Design review of a minibinder against a nucleotidyltransferase domain

A histidine on a loop, followed by a leucine and an isoleucine, is the landmark of this site on a nucleotidyltransferase domain-containing protein from Methanomicrobiales. Elsewhere the site offers a pair of adjacent arginines and several acidic residues.

Target sequence: MTDSALSRIIDVVVRTLDPDTIILFGSRARGDAREDSDFDICVLKDGITKRRPLARKLYRALYGVGAPVELIVETPGVFVKNKDNPHLIYRDIARYGKVVYEKPHTG

Starting binder, 81 residues: NDLVEDIHIYIRYLARDYLSSYNSAELKKLYKYFMYNDPEKKSNKEMIKELKKNLEQAKKAGMPKEIIELIEALIKALESQ

Structure prediction before any mutation:
Amino acid sequence: MTDSALSRIIDVVVRTLDPDTIILFGSRARGDAREDSDFDICVLKDGITKRRPLARKLYRALYGVGAPVELIVETPGVFVKNKDNPHLIYRDIARYGKVVYEKPHTG
Amino acid sequence: NDLVEDIHIYIRYLARDYLSSYNSAELKKLYKYFMYNDPEKKSNKEMIKELKKNLEQAKKAGMPKEIIELIEALIKALESQ
């Protein structure tokens, strides 16, 4: 899969949620993806109280982007708290994921 | 933070990942269960009953230890709520 699909996904997510961080994980981050593999995308944004409505908003915004996407939406605090827990996906994301977007700091 | 949802997501992710290189009718059934059964749309008691059945079948099928351990963790998380 080309970097242009990933760039389109990042652009949609940024415009929709203004996230703090986007992390690509799964087979595409590991380098063993097939052309039809999902893009596994972890979206970190501070201040989230309910993840499911935000994930649904993102899935709607990603309609027609031209690639299958699987989303995890969470806060940076929960991610950091759980990044070493072997029973949670956050450890896999922390170990093997690649940060593909970080929100710029502004003064 | 929803521990139940996070474990549910991880089982689905691992099942999908294992299916890319390990063809198992039992693993496909497990993947379909986690794809189509929403933890927010069932009582904890209903979910625990179903997951105990899934766990028994996963052990009989010799599924990867990671998947078995995660199903056990999910049952424990539901029992603690």
């Amino acid at each position: 899969m080309t970097d242009s699909a990933l760039s389109r996904i990042i652009d949609v997510v940024v415009r929709t949620l203004d996230p703090d961080t986007i992390i690509l994980f799964g087979s595409r981050a590991r380098g063993d993806a097939r052309e039809d593999s999902d893009f596994d995308i972890c979206v970190l944004k501070d201040g989230i109280t309910k993840r499911r409505p935000l994930a649904r908003k993102l899935y709607r915004a990603l309609y027609g982007v031209g690639a299958p996407v699987e989303l995890i939406v969470e806060t940076p605090g929960v991610f950091v708290k759980n990044k070493d827990n072997p029973h949670l996906i956050y450890r896999d994301i922390a170990r093997y994921g690649k940060v593909v977007y970080e929100k710029p700091h502004t003064g | 933070n929803d521990l139940v949802e996070d474990i549910h997501i991880y089982i689905r992710y691992l099942a999908r990942d294992y299916l890319s290189s390990y063809n198992s009718a039992e693993l496909k059934k497990l993947y379909k269960y986690f794809m189509y059964n929403d933890p927010e749309k069932k009582s904890n008691k209903e979910m625990i009953k179903e997951l105990k059945k899934n766990l028994e079948q996963a052990k009989k099928a010799g599924m990867p230890k990671e998947i078995i351990e995660l199903i056990e963790a999910l049952i424990k998380a539901l029992e603690s709520q």

Nothing was measured here, as both the structures and the outcomes are computed predictions. The starting binder laid helix 1 across the site, while a loop reached target R52 and helix 4 met that histidine, H87. Each round changed the running best and was compared with it.

Round 1 made D6N+R16E in helix 1. Binder D6 had paired with target R51 and hydrogen-bonded to Y90, near E74, while binder R16 had paired with target D38 and D40. The changes rendered the binder far less sticky in the prediction. No reliable pose emerged, plausibly because one salt bridge was removed and an acid now faced two acids.

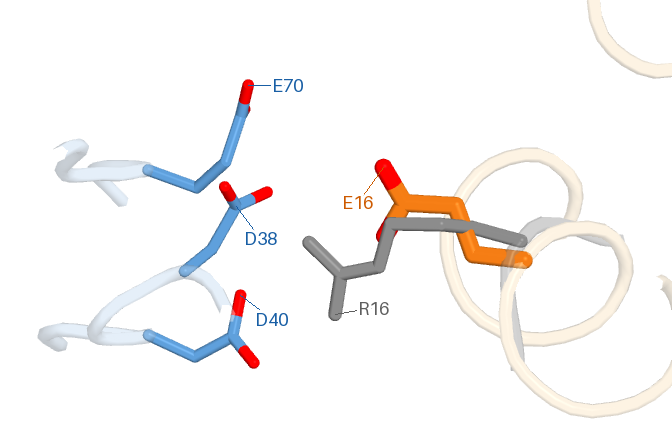
Binder R16E overlaid on the earlier pose near target D38, D40 and E70, with the old side chain gray, the new one orange and target residues blue. Each close-up shows one of several predicted models, with close polar atoms joined by dashes; the description keeps to bonds found in a majority of the models.

Round 2 tried L27E+E40K. Binder L27 in helix 2 had no lasting target contact, and loop residue E40 formed a salt bridge with target R52. The pair was predicted to underperform the running best by a wide margin. The binder could not be placed with confidence. A charge replacing leucine may have disturbed its fold, though this round did not separate the changes.

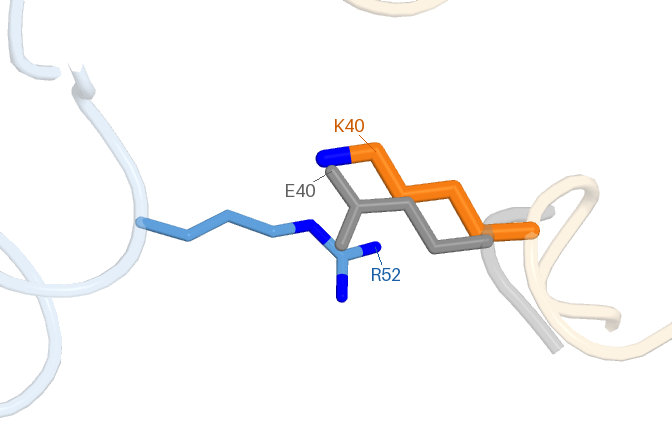
Binder E40K overlaid on the earlier pose beside target R52.

Round 3 made Y10L+D17R in helix 1. Binder Y10 had rested on target H87, L88 and I89, and binder D17 had paired with target R30. With both applied, modelled binding was sharply reduced. The pose became uncertain, and either the lost aromatic surface or repulsion between arginines could be responsible.

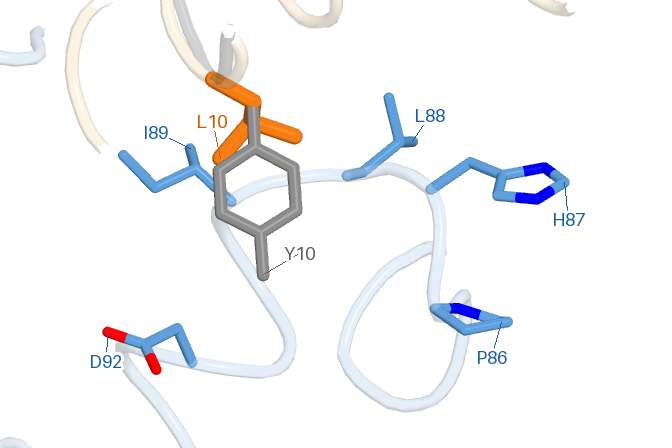
Binder Y10L overlaid on the earlier pose near target H87, L88 and I89.

Round 4 tried R12K+Y13M, also in helix 1. Binder R12 had paired with target E70. Binder Y13 had lain against target F25, G26, D40 and I89, hydrogen-bonding to R30 and D92. The substitutions reduced predicted affinity. No dependable pose remained, perhaps because methionine supplies neither tyrosine's flat ring nor its hydroxyl, although the lysine may have contributed.

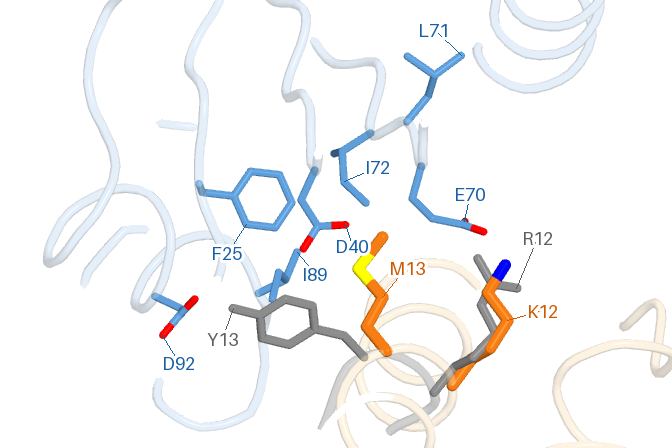
Binder R12K+Y13M with target F25, D40, E70, I89 and D92.

Round 5 made I7T+Y13R. Binder I7 in helix 1 had only grazed target H87 and L88, while Y13 occupied its site by target F25. One would expect this variant to bind far more weakly than the running best. Its placement was unresolved. Arginine probably suits a partly nonpolar site beside target R30 poorly, and threonine can weaken a helix.

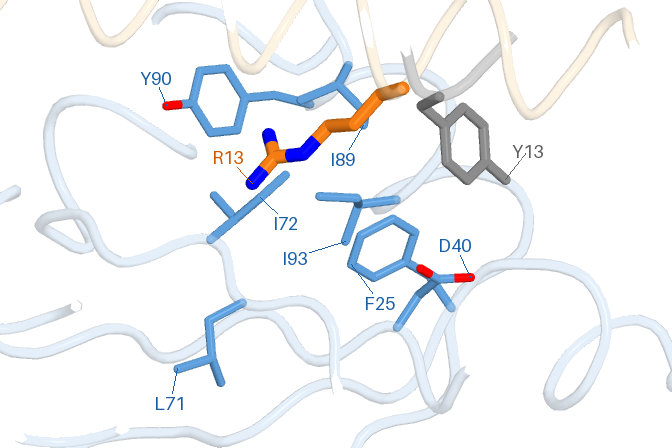
Binder Y13R overlaid on the earlier pose near target F25, D40 and I89.

Round 6 tried M35L+E40K. Binder M35 in helix 2 made no persistent target contact, and E40 was paired with target R52. The variant behaved in the prediction as an improved binder and became the running best. Binder K40 lay against R52 without the salt bridge, and L35 gained no contact, so the contacts do not explain the gain. That bridge was evidently dispensable here, which casts suspicion on L27E in round 2.

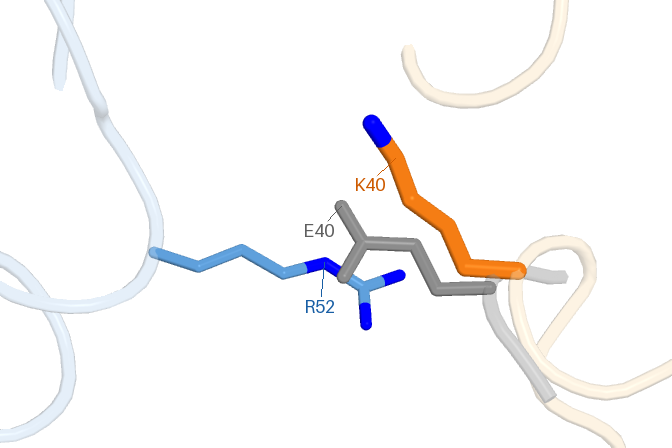
Binder E40K beside target R52.

Round 7 made Y13L+D38E. Binder Y13 had hydrogen-bonded to target R30 and D92, and binder loop residue D38 had paired with target R52. The changes left the modelled binder much less sticky. No pose was convincing. Leucine cannot make those hydrogen bonds, and the longer acid may have fitted R52 poorly.

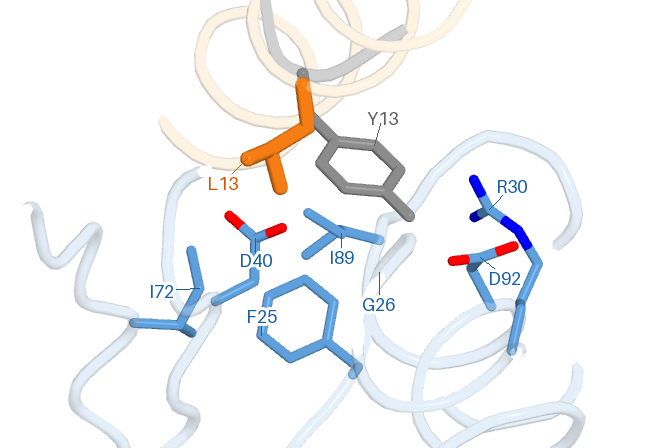
Binder Y13L overlaid on the earlier pose near target F25, R30, I89 and D92.

Round 8 tried E5R alone. Binder E5 in helix 1 had formed salt bridges with target R51 and R52. The variant was computed to fall far short of the running best. It had no settled pose, most likely because a positive charge now faced both arginines.

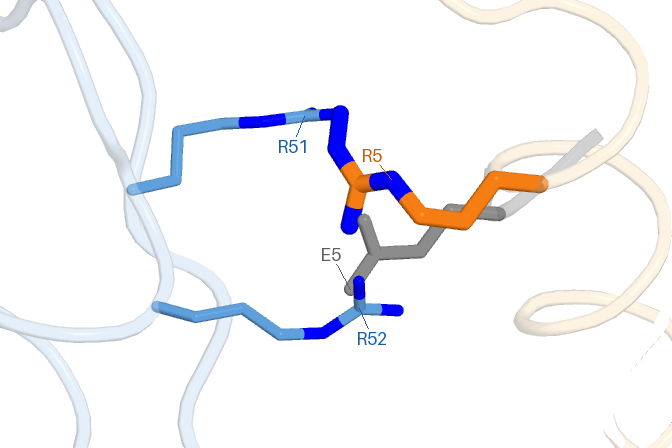
Binder E5R with target R51 and R52.

Round 9 made D38L, replacing the binder's loop acid that paired with target R52. With it applied, predicted binding was greatly reduced. The binder's position was uncertain. This single change suggests that R52 needs the aspartate's charge, or that the binder loop needs it to hold its shape.

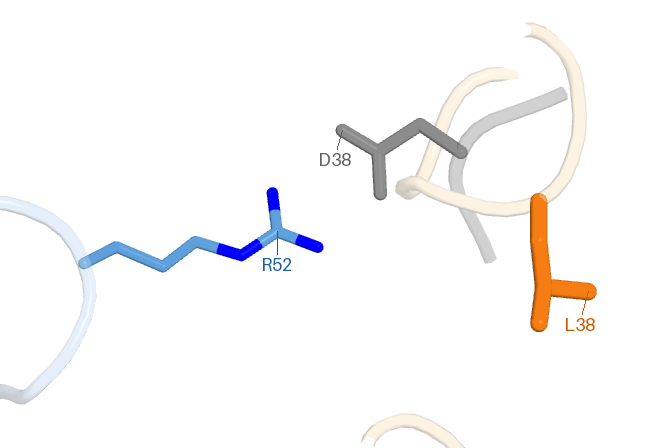
Binder D38L overlaid on the earlier pose beside target R52.

Round 10 tried K32E, at a binder helix 2 position with no regular target contact. The substitution enhanced predicted affinity and was carried forward. E32 made no regular contact either. Longer-range attraction to the target's arginines, or better charge balance within the binder, are possible reasons.

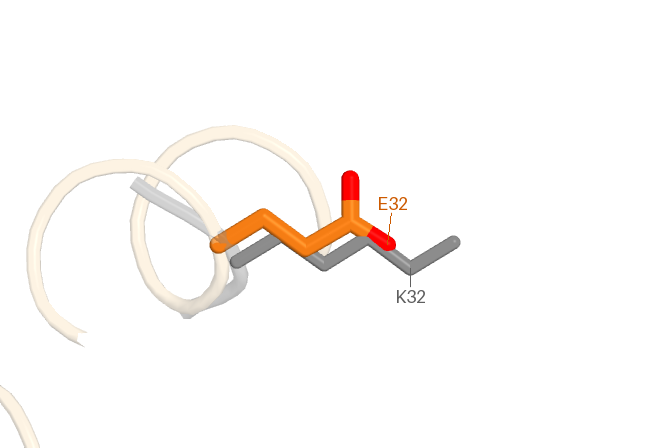
Binder K32E, with no target residue near enough to draw.

Round 11 made Y13M+D17T. Both original binder residues had engaged target R30, by a hydrogen bond and a salt bridge respectively. One would expect this variant to bind much more weakly than the running best. No trustworthy pose was found, plausibly because R30 lost both partners and target F25 lost the neighboring ring.

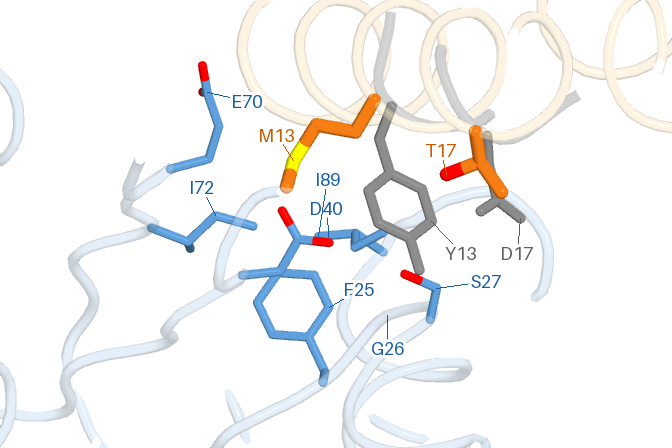
Binder Y13M+D17T with target F25, G26, D40 and I89.

Round 12 tried D2N. Binder D2, in the N-terminal loop, had a salt bridge to target R51. In the model the variant behaved about like the running best, and it was not kept. N2 still leaned on R51, and binder E5 and D6 presumably supplied enough negative charge.

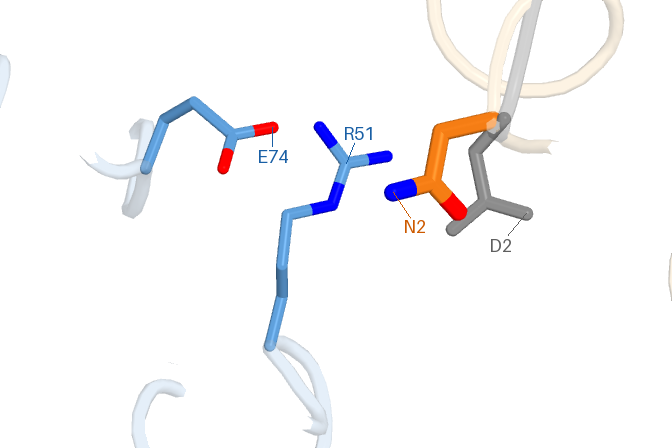
Binder D2N with target R51 and E74.

Round 13 made N1L+L74Y, at the binder's N terminus and in helix 4. Neither old residue touched the target consistently. The changes rendered the binder stickier in the prediction, and both joined the running best. Binder L1 now nestled against target V78, N82 and L88, while Y74 had no stable contact. The new, largely hydrophobic packing is a plausible reason, but neither change was tested alone.

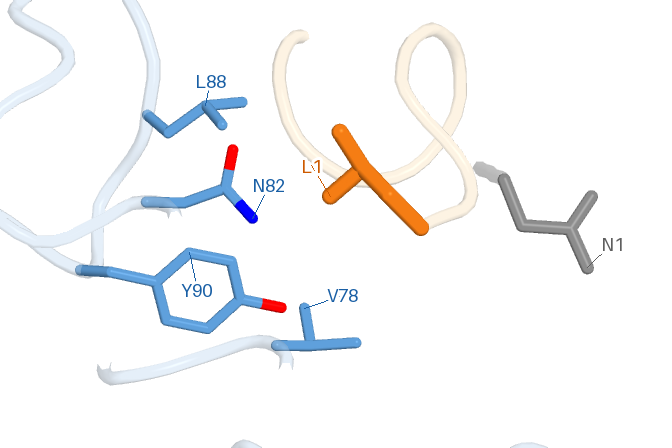
Binder N1L with target V78, N82, L88 and Y90.

Round 14 repeated D2N on this new background, where binder D2 only brushed target R51. It was predicted to underperform the running best severely. N2 held no contact and the pose shifted, taking binder L1 off target N82 and L88 and ending the packing of binder R16 on target D38. Given round 12, the aspartate's value seems to depend on context, perhaps through positioning L1.

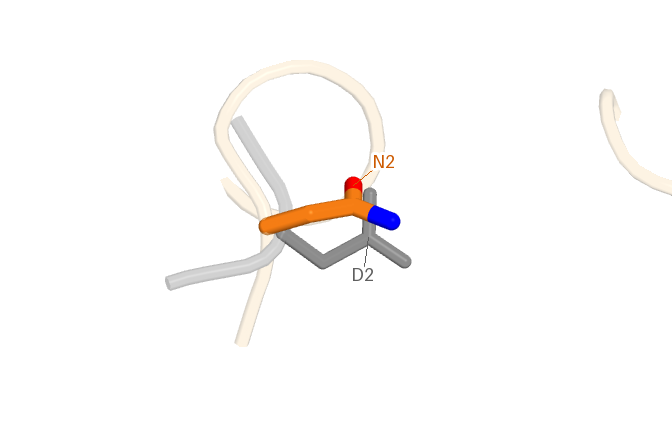
Binder D2N, with the old binder overlaid on the new pose and no target residue near enough to draw.

Round 15 tried E5D+K40M. Binder E5 had bridged target R51 and R52, and binder K40 had rested on R52. With these applied, computed binding was strongly reduced. Yet D5 kept both salt bridges and M40 still met R52, while binder Y10 lost its contact with target D92. The shorter acid may have pulled helix 1 slightly out of place, but the contacts explain little of so large a loss.

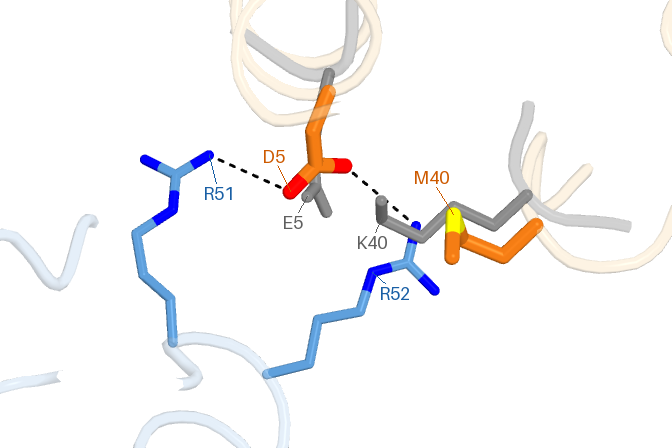
Binder E5D+K40M with target R51 and R52.

Round 16 made L70D in helix 4, where the binder's leucine had sat against target H87. The substitution greatly reduced predicted affinity. The pose was no longer well defined. A short, charged side chain probably cannot cover the histidine ring as leucine did, and may also destabilize the helix.

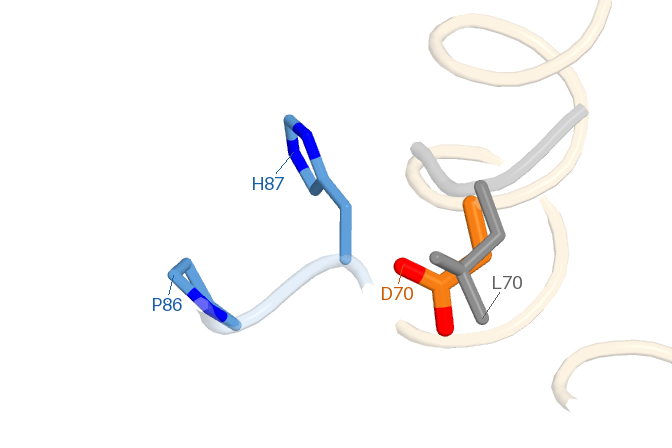
Binder L70D overlaid on the earlier pose near target P86 and H87.

Round 17 tried I7T+Y10R. Binder I7 had skimmed target H87 and L88, and Y10 had covered those two along with target I89 and D92. One would expect far weaker binding than for the running best. No firm pose resulted. As in round 3, losing the aromatic ring is a likely cause, though a second change again clouds the reading.

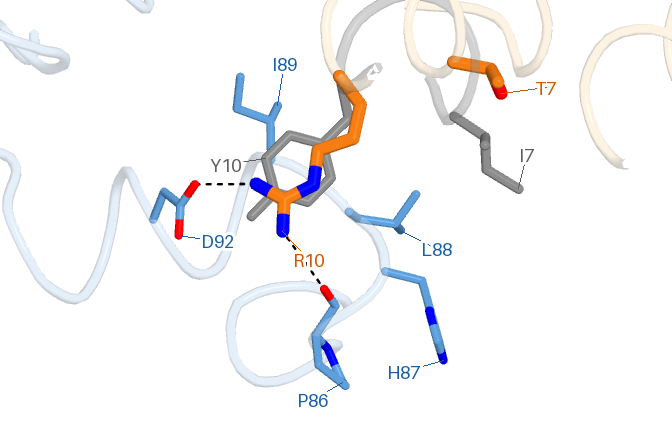
Binder I7T+Y10R with target H87, L88, I89 and D92.

Round 18 made D2V+R16M. Binder D2 had scarcely reached target R51, while R16 had paired with target D38 and D40. The variant was modelled as a badly compromised binder. Its placement was doubtful. Methionine cannot form those salt bridges, and round 14 suggests that losing D2 could also have mattered.

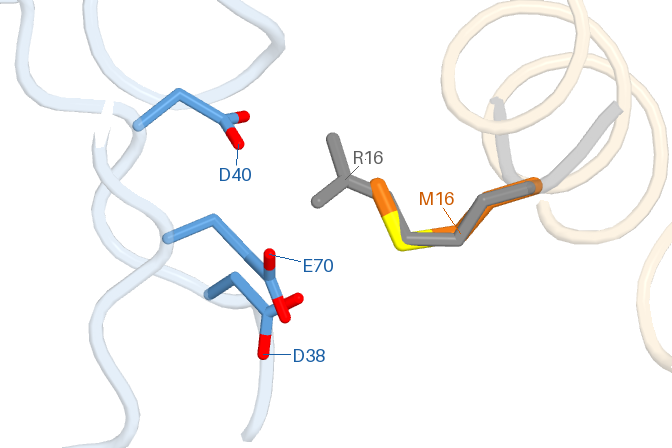
Binder R16M overlaid on the earlier pose near target D38, D40 and E70.

The best design overall came from round 13 and carried N1L+K32E+M35L+E40K+L74Y. It was predicted to bind far better than the start, with a confidently modelled interface.

Final binder sequence: LDLVEDIHIYIRYLARDYLSSYNSAELKKLYEYFLYNDPKKKSNKEMIKELKKNLEQAKKAGMPKEIIELIEAYIKALESQ

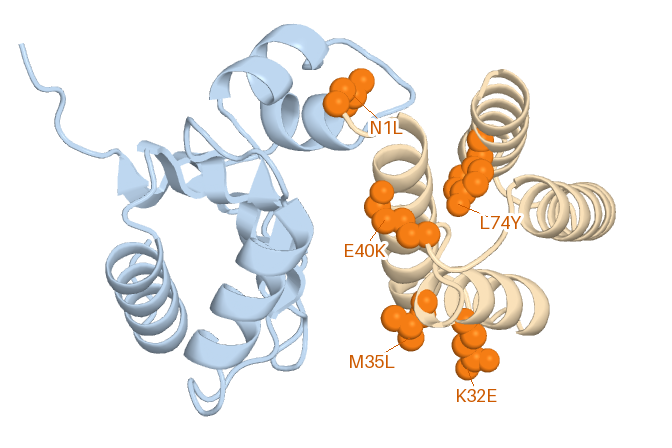
The whole final complex, with the target pale blue, the binder pale orange and side chains that differ from the start as orange spheres.

The predictions favor a binder whose helix 1 presents two tyrosines, Y10 against the target's H87 to I89 loop and Y13 against target F25 and G26, with hydrogen bonds to R30 and D92. Every variant replacing either fared worse, though always with a second change. Around them the predictions favor complementary charges: binder E5, D6 and D38 for the target's R51 and R52 pair, binder D17 for target R30, and binder R16 for target D38 and D40.

At the edges they favor nonpolar side chains, with binder L70 and A73 on target H87, and binder L1 on target V78 and L88 with D2 retained beside it. Away from the interface, glutamate was preferred to lysine at binder position 32. They argue against reversing or removing the central charges, putting an acid at binder position 70, or assuming that a change tolerated in one background will be tolerated in another.